Client: The target is a bacterial DUF433 domain-containing protein.

Target sequence: MSMVLVSNGQSAIIRTERGLTIAGTRITLYDVMDYLKAQYPPKLIREKLGLNDRQIDSALAYIETHCTEVEAEYQECLQTATEIRQYWEERNRERFAKIAAMPPKPGQETIRAKLQEWKARIESQS

Starting binder: QSFKEIAKELDDGGKELLALILTMMLVKRIAKILRKQGYTDREIAEIVYGNYEYIPEIVKKMLQ

Predicted structure:
């Protein structure tokens, strides 16, 4: 698959199992798209992703010339991220149900409440 | 007082809740380390979620 996208030997953008990828990195074009949708200028995207000028310029040029393909694949990546989040939420729900089936024994009510406050604090952090 | 000592004082539901809390903290710490090594947020999510099922069991064993 990546061989179809290559010109004259080595392409700046290659296809890997993670999709359209900046050669020599683990950075995908969908990572770049996240910043483009957030209206970041190229220099900041470069800094955030740890890229050099050739790498970011090649990524932006590819996105510009293949915008329909990249946008479609970007939307697929967003859907995959949603599915991963939903899986994690369901696993947490099961654990919470297990905990709910274990009400505090006498004398444990205060420490259980403090643990619940700690959990809420962690969940609110980014 | 260590988390192992705290865990011994907790009932079963408290132990499960503490293990979940420590798992969430460990996951955040792992994500920070991976980010420093150059992994993207997408890679970190895949790595963390791919292994998340096992982390609470490991944490519970460490508390014993």
């Amino acid at each position: 698959m990546s061989m179809v996208l290559v010109s004259n030997g080595q392409s700046a953008i290659i296809r890997t199992e993670r999709g359209l990828t900046i050669a020599g990195t683990r950075i995908t074009l969908y990572d770049v798209m996240d910043y483009l949708k957030a209206q970041y200028p190229p220099k900041l995207i470069r800094e955030k992703l740890g890229l050099n000028d050739r790498q970011i310029d090649s990524a932006l040029a590819y996105i510009e010339t293949h915008c329909t393909e990249v946008e479609a694949e970007y939307q697929e990546c967003l859907q995959t991220a949603t599915e991963i989040r939903q899986y994690w939420e369901e696993r947490n729900r099961e654990r919470f149900a297990k905990i709910a089936a274990m009400p505090p024994k006498p004398g444990q009510e205060t420490i259980r409440a403090k643990l619940q406050e700690w959990k809420a604090r962690i969940e609110s952090q980014s | 007082q260590s988390f192992k000592e705290i865990a011994k004082e907790l009932d079963d539901g408290g132990k499960e809740l503490l293990a979940l809390i420590l798992t969430m903290m460990l996951v955040k710490r792992i994500a920070k380390i991976l980010r420093k090594q150059g992994y993207t947020d997408r890679e970190i999510a895949e790595i963390v979620y791919g292994n998340y099922e096992y982390i609470p069991e490991i944490v519970k064993k460490m508390l014993q």

Consultant: All the structures and binding outcomes here are computed predictions, and none comes from an assay.

Client: What's the effect of the binder mutation R42->Q on binding?

Consultant: Negative, and strongly so in the prediction. R42, in the binder's third helix, forms salt bridges with target D31 and D34 and rests against C77. The variant cannot be placed reliably on the target. Glutamine is shorter and uncharged, so losing the pairing with those acids is a likely cause.

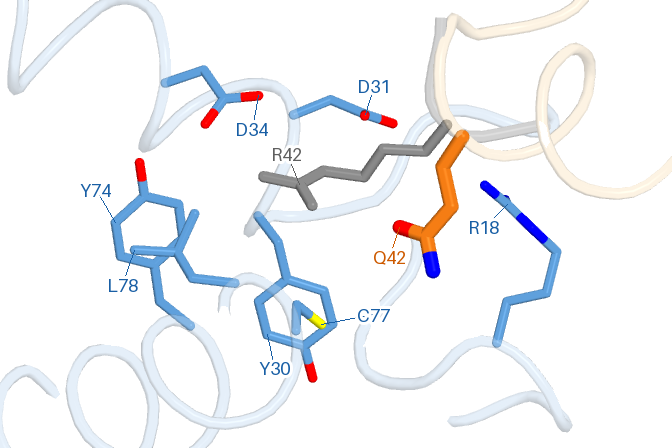
R42->Q is overlaid on the earlier pose near target D31, D34 and C77, with the old side chain gray, the new one orange and target residues blue. These views use one predicted model apiece and draw its polar contacts as dashes; the text goes by what most predictions agree on, which may be fewer bonds.

Client: Does L18->H/L20->G enhance binding?

Consultant: No, it greatly reduces predicted binding. In the binder's second helix, L20 lies against target R95 and F96, while L18 only grazes target L115 and W118. No trustworthy pose emerges for the variant. Glycine removes a nonpolar side chain and may loosen the helix, and histidine adds polarity, but this trial cannot separate their effects.

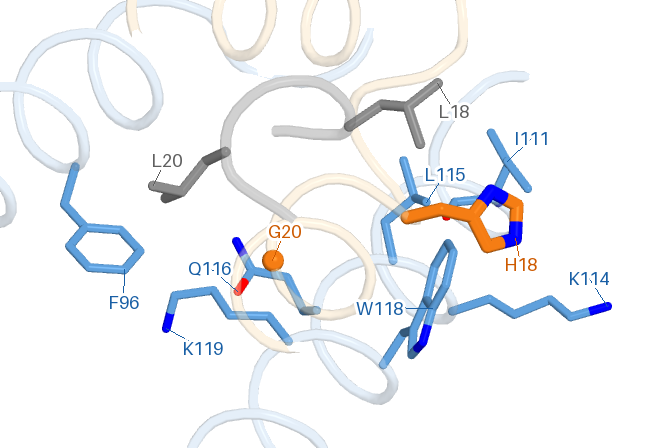
L18->H/L20->G is overlaid on the earlier pose near target F96, L115 and W118.

Client: Is binding lower or higher after E16->G?

Consultant: Much lower, as modelled. Binder E16, also in the second helix, leans on target I99, and the variant's placement is uncertain. Glycine offers no side chain to cover I99 and makes the backbone more flexible, either of which could explain the loss.

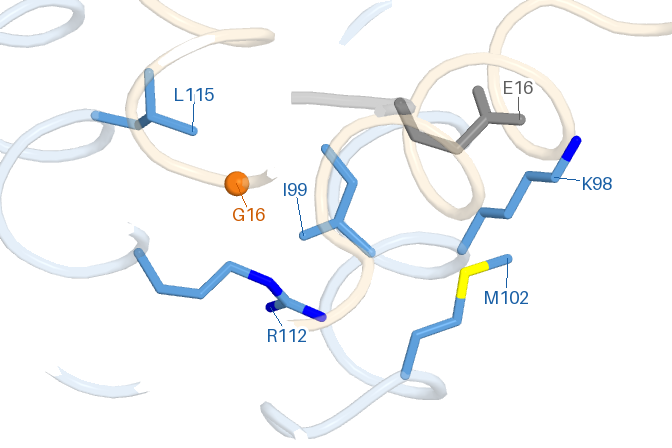
E16->G is overlaid on the earlier pose near target K98, I99 and M102.

Client: Would A45->N be preferred over the parent, the best design so far?

Consultant: Yes, it is predicted to bind better. A45, in the binder's third helix, has no consistent partner, whereas asparagine reaches target A81. Nearby, binder T40 shifts from target D31 to D34, where it gains a hydrogen bond. The longer side chain may help this end of the binder settle into place. The mutation is carried forward.

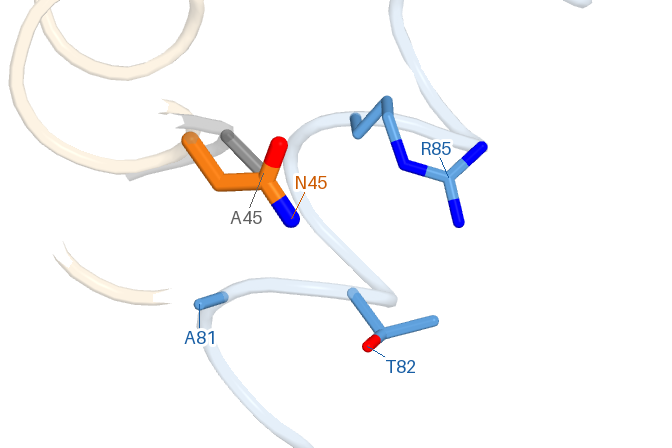
A45->N is shown near target A81, T82 and R85, with the old binder overlaid on the new pose.

Client: Suppose D11->H is introduced. What happens to binding?

Consultant: It is expected to weaken sharply. D11 sits in the loop between the binder's first two helices. It forms a salt bridge with target R112, hydrogen-bonds to the backbone of target K105, and uses its own backbone to bond to target Q108. With histidine, there is no dependable pose. A bulky ring without negative charge probably suits this polar network poorly.

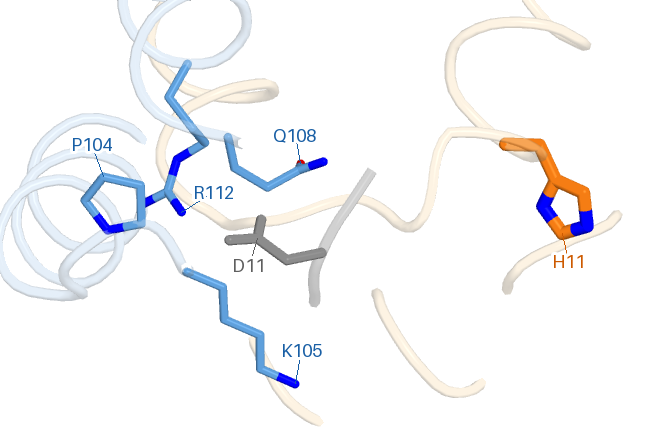
D11->H is overlaid on the earlier pose near target K105, Q108 and R112.

Client: What's the effect of P56->E?

Consultant: Positive, by prediction. P56, in the binder's third helix, only brushes target R95, while glutamate forms a salt bridge with it. Binder L20 loses contact with target I99, but the new charge pair seems to outweigh that. Replacing proline may also steady the helix. This variant becomes the parent.

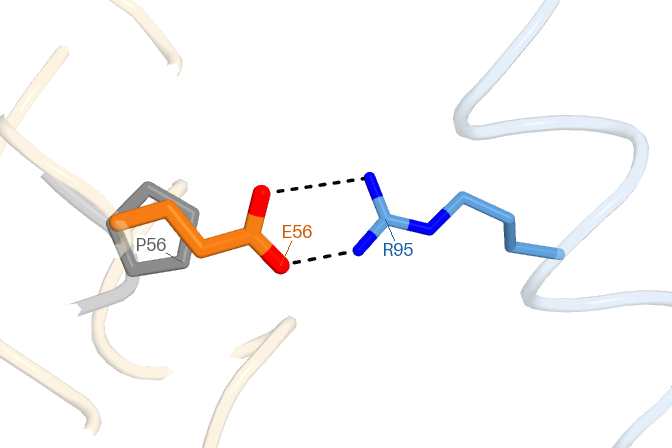
P56->E is shown beside target R95.

Client: Does F3->L/K28->N enhance binding?

Consultant: No, predicted binding is about the same. F3, in the binder's first helix, touches target W118, a contact leucine does not maintain. K28, in the second helix, meets target I122 and hydrogen-bonds to the Q125 backbone, whereas asparagine just skims I122. These contacts appear to contribute little, and the parent stays.

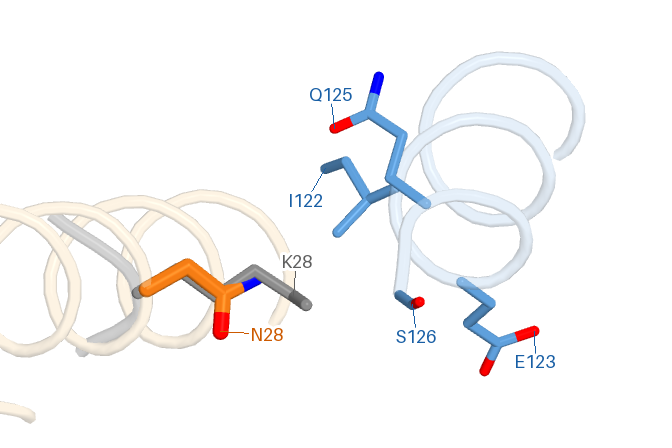
K28->N is shown near target I122, Q125 and S126.

Client: Is binding lower or higher after M24->I?

Consultant: Neither; it is computed to be essentially the same. M24, in the binder's second helix, lies along target K119, I122 and E123. Isoleucine meets target F96 instead, while binder I21 picks up target I122. One set of nonpolar contacts seems to substitute for another, and M24 is retained.

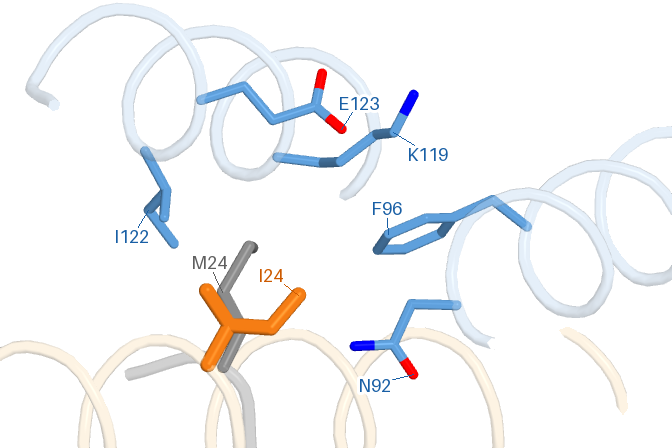
M24->I is shown among target F96, K119, I122 and E123.

Client: Would D41->E/E43->Q be preferred over the parent?

Consultant: Yes, its modelled binding is better. Both positions are in the binder's third helix. In the parent, E43 sits close to target D31 and D34, acid against acid. Glutamine removes that charge and hydrogen-bonds to D31, and binder R42 fits more closely against D34. Binder D41 has no regular contact, and E41 hardly reaches target R85. Relief of repulsion is the plausible explanation, though neither mutation is tested alone. Both are carried forward.

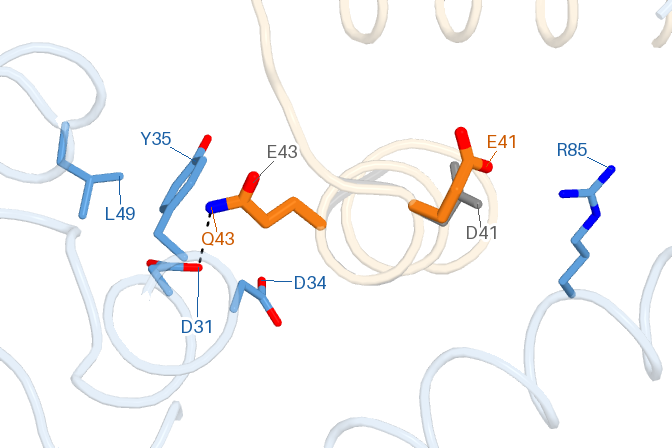
D41->E/E43->Q is shown with target D31, D34, Y35 and R85.

Client: Suppose K28->L goes into this new parent. What happens?

Consultant: Probably little change in predicted binding. The binder gives up lysine's contact with target I122 and its hydrogen bond to the Q125 backbone, and leucine rests against target S126. This again suggests that the bond to the target's tail is dispensable. The mutation is not kept.

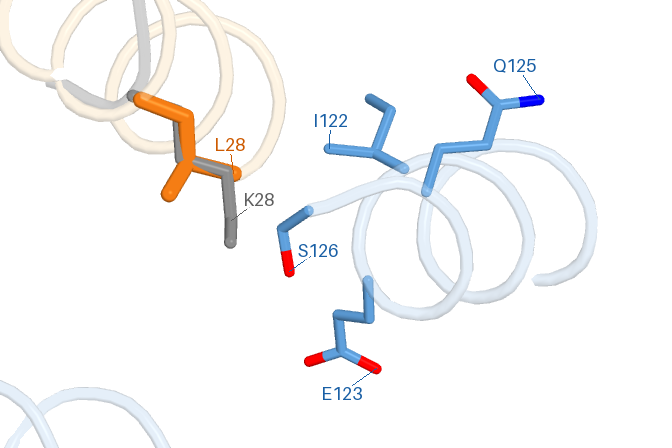
K28->L is shown near target I122, Q125 and S126.

Client: What does G14->T do to binding?

Consultant: Neutral is the prediction. G14, early in the binder's second helix, has only glancing contact with target R112 and L115. Threonine hydrogen-bonds to R112, and binder L18 settles against L115. However, binder L10 loses its hold on L115, and binder D11 sits less snugly against target Q108. The gains and losses may cancel, and the parent stands.

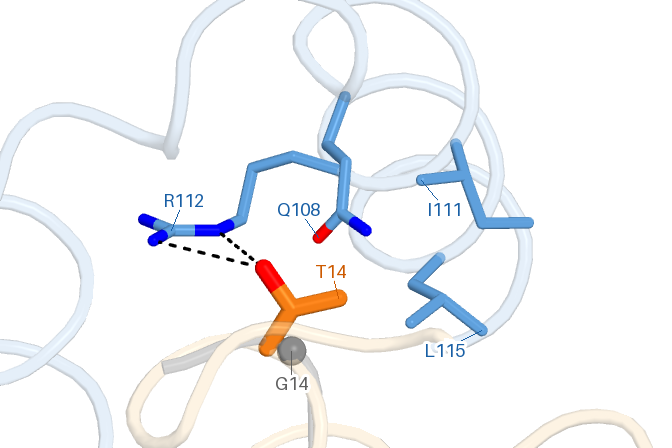
G14->T is shown near target Q108, R112 and L115.

Client: Does D11->E enhance binding?

Consultant: No, computed binding is essentially unaltered. Glutamate preserves the salt bridge with target R112 and the hydrogen bonds to K105 and Q108, and also touches target P104. Set beside the histidine result, this suggests the site favors an acid and accepts either length. D11 stays.

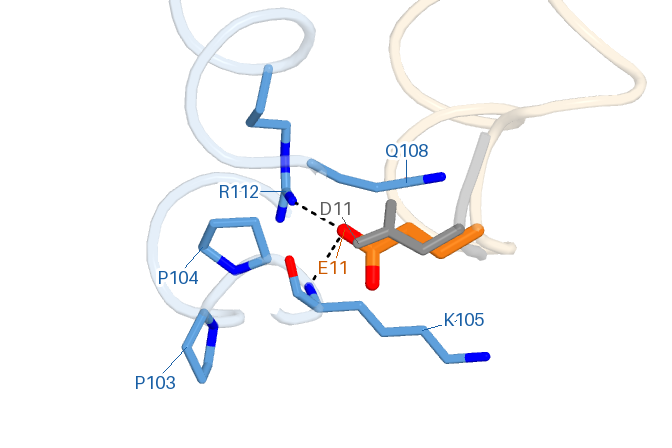
D11->E is shown with target P104, K105, Q108 and R112.

Client: Is binding lower or higher after I21->R?

Consultant: Lower, according to the prediction. I21, in the binder's second helix, nestles among target L115, W118 and K119. Arginine trades L115 for target F96, and its neighbors shift: binder L17 loses target Q116, and binder M24 loses K119 and I122. New contacts, including a salt bridge from binder E16 to target R95, do not compensate. A long, positive side chain is probably hard to accommodate beside target K119.

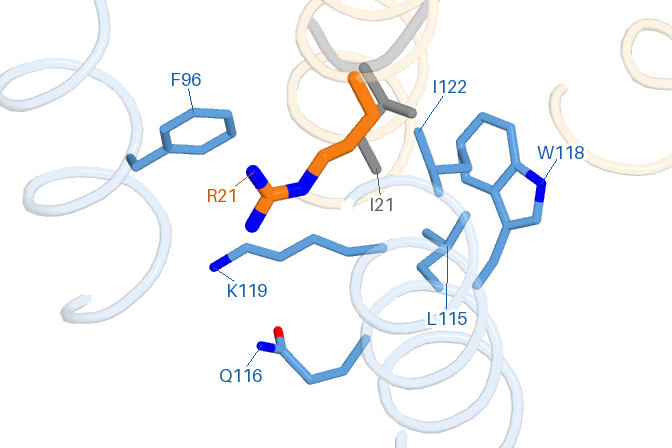
I21->R is shown among target F96, L115, W118 and K119.

Client: Would R42->L be preferred over the parent?

Consultant: No, the parent is predicted to bind better. Its R42 lies against target Y30, C77 and L78 while pairing with D31 and D34. Leucine still touches D34, C77 and L78 and adds target Y74, but cannot form salt bridges. Other contacts also slip, including binder N45 with target R85 and binder Y49 with target I84. As with glutamine, the missing positive charge is the likely problem.

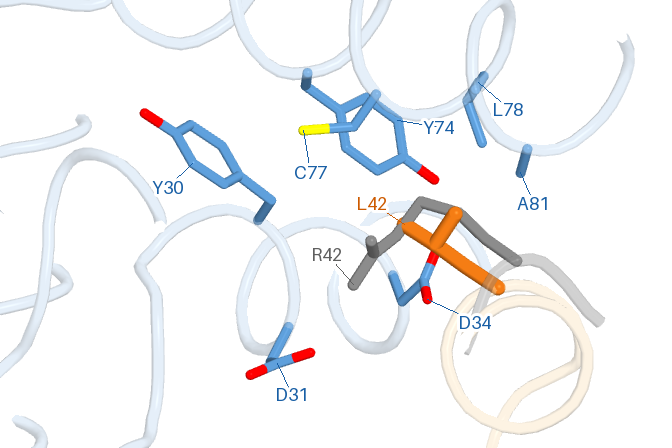
R42->L is shown with target D31, D34, Y74, C77 and L78.

Client: Suppose I21->N is introduced. What happens to binding?

Consultant: Little change is expected. Asparagine stays against target W118 and K119, reaches I122, and hydrogen-bonds to the backbone of L115. Binder L18 gains target L115, while binder M24 loses target K119. A compact polar residue is thus tolerated, which points to size or charge as arginine's drawback. The parent keeps I21.

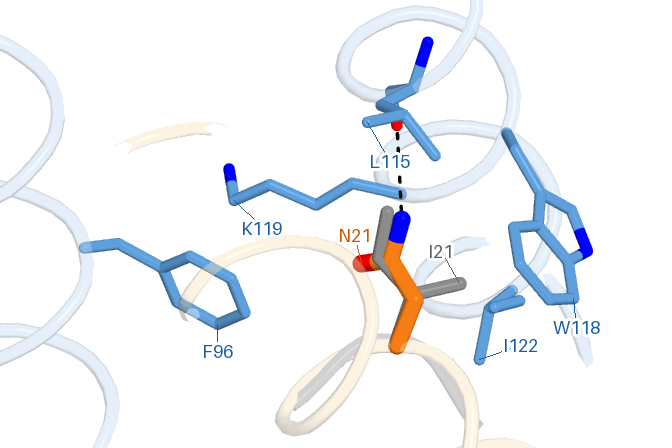
I21->N is shown among target L115, W118, K119 and I122.

Client: What's the effect of E46->Y/Y49->E?

Consultant: Negative, as computed. In the binder's third helix, E46 scarcely meets target R18, while tyrosine contacts target T80 and A81 and hydrogen-bonds to the C77 backbone. Binder Y49 covers target I84, R85 and W88. Glutamate there keeps I84, R85 and a backbone hydrogen bond to W88, but no longer lies against the tryptophan. Losing that aromatic contact may outweigh the gains at position 46, though neither mutation is isolated.

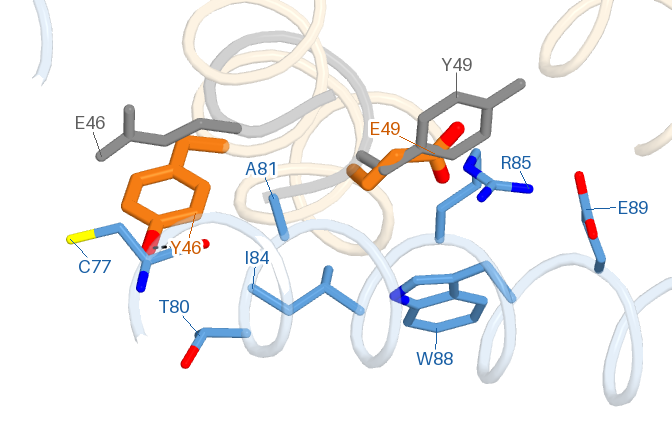
E46->Y/Y49->E is shown with target C77, A81, I84, R85 and W88.

Client: Does D11->L/L18->M enhance binding?

Consultant: No, it reduces predicted binding. Leucine loses the network that binder D11 makes with target K105, Q108 and R112, and methionine lacks even L18's light touch on target L115 and W118. Binder F3, E9 and L10 also lose their links to target W118, Q108 and I111, respectively. This fits the idea that an acid anchors the loop, although methionine may share the blame.

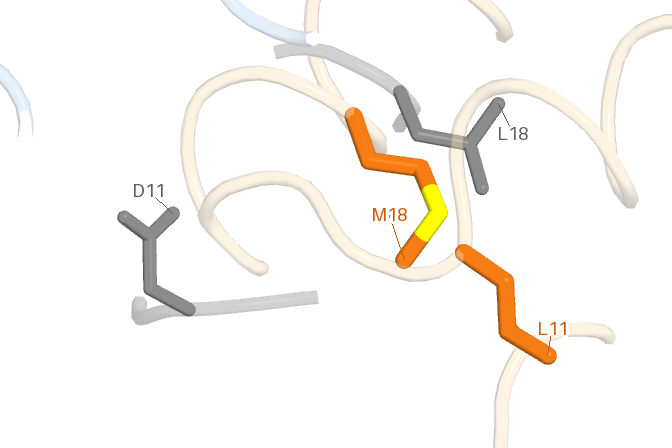
D11->L/L18->M is shown with the old binder overlaid on the new pose and no target residue close enough to draw.

Client: Is binding lower or higher after L10->F?

Consultant: Neither; the prediction is about level. At this binder loop position, leucine and phenylalanine both sit against target I111 and L115. Binder L18 gains contact with target W118. The nonpolar patch seems to accept a larger ring without rewarding it, and L10 remains.

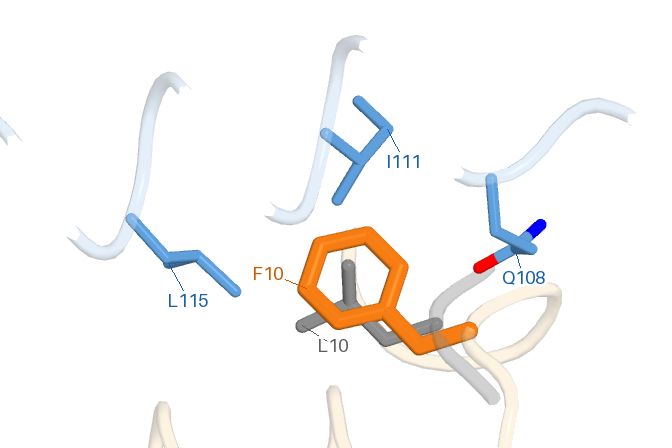
L10->F is shown near target Q108, I111 and L115.

Client: Would E16->Y be preferred over the parent?

Consultant: No; neither is predicted to bind better, so the parent stays. Tyrosine leans on target I99 just as glutamate does. Binder I21 gains target F96, and binder K60 is no longer near the like charge of target R95, without evident benefit. Given the glycine result, position 16 appears to need a substantial, helix-compatible side chain more than a negative charge.

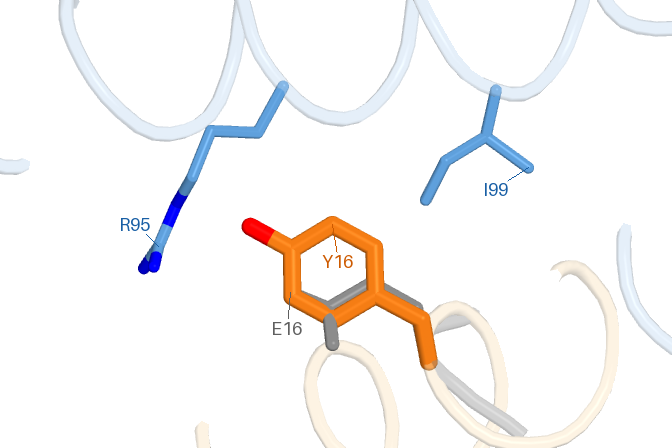
E16->Y is shown beside target R95 and I99.

Client: Which design is best overall?

Consultant: The one carrying D41->E/E43->Q/A45->N/P56->E. It is predicted to bind far better than the start, and its interface is modelled with confidence.

Final binder: QSFKEIAKELDDGGKELLALILTMMLVKRIAKILRKQGYTERQINEIVYGNYEYIEEIVKKMLQ

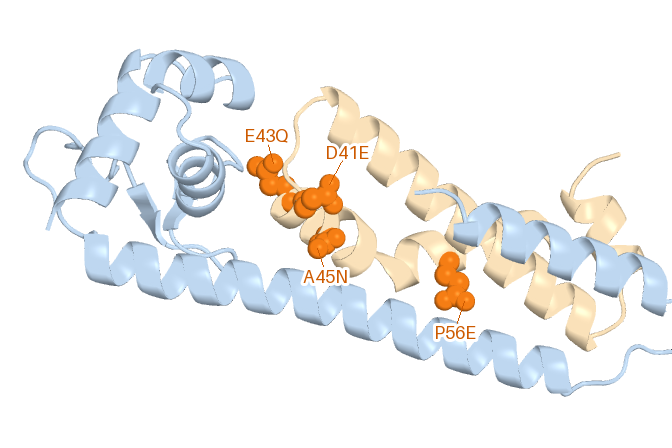
The whole final complex is shown with the target pale blue, the binder pale orange and the side chains that differ from the start as orange spheres.

Client: What does this target want from a binder?

Consultant: The predictions favor matched charges at separate sites: arginine at binder position 42 for target D31 and D34, aspartate or glutamate at 11 for target R112 and the nearby K105 and Q108, and glutamate at 56 for target R95. They also favor asparagine at 45, reaching target A81 and R85, and neutral glutamine at 43, though that is tested only together with glutamate at 41.

Between those sites, the favored design relies on nonpolar and aromatic contact. Binder L17, L20, I21, M24 and M25 cover the target surface around F96, L115, W118 and I122, while binder Y49 and Y52 meet target W88. Not all of these are tested individually. Binder positions 10, 14, 24 and 28 accept the alternatives tried, as 16 accepts tyrosine and 21 asparagine.

The predictions argue against removing the charge at binder 11 or 42, putting glycine at 16, or placing arginine at 21. Paired mutations also caution against glycine at 20 and against giving up the aromatic ring at 49. An extra hydrogen bond or contact does not by itself mean better predicted binding, since neighboring contacts often shift with it.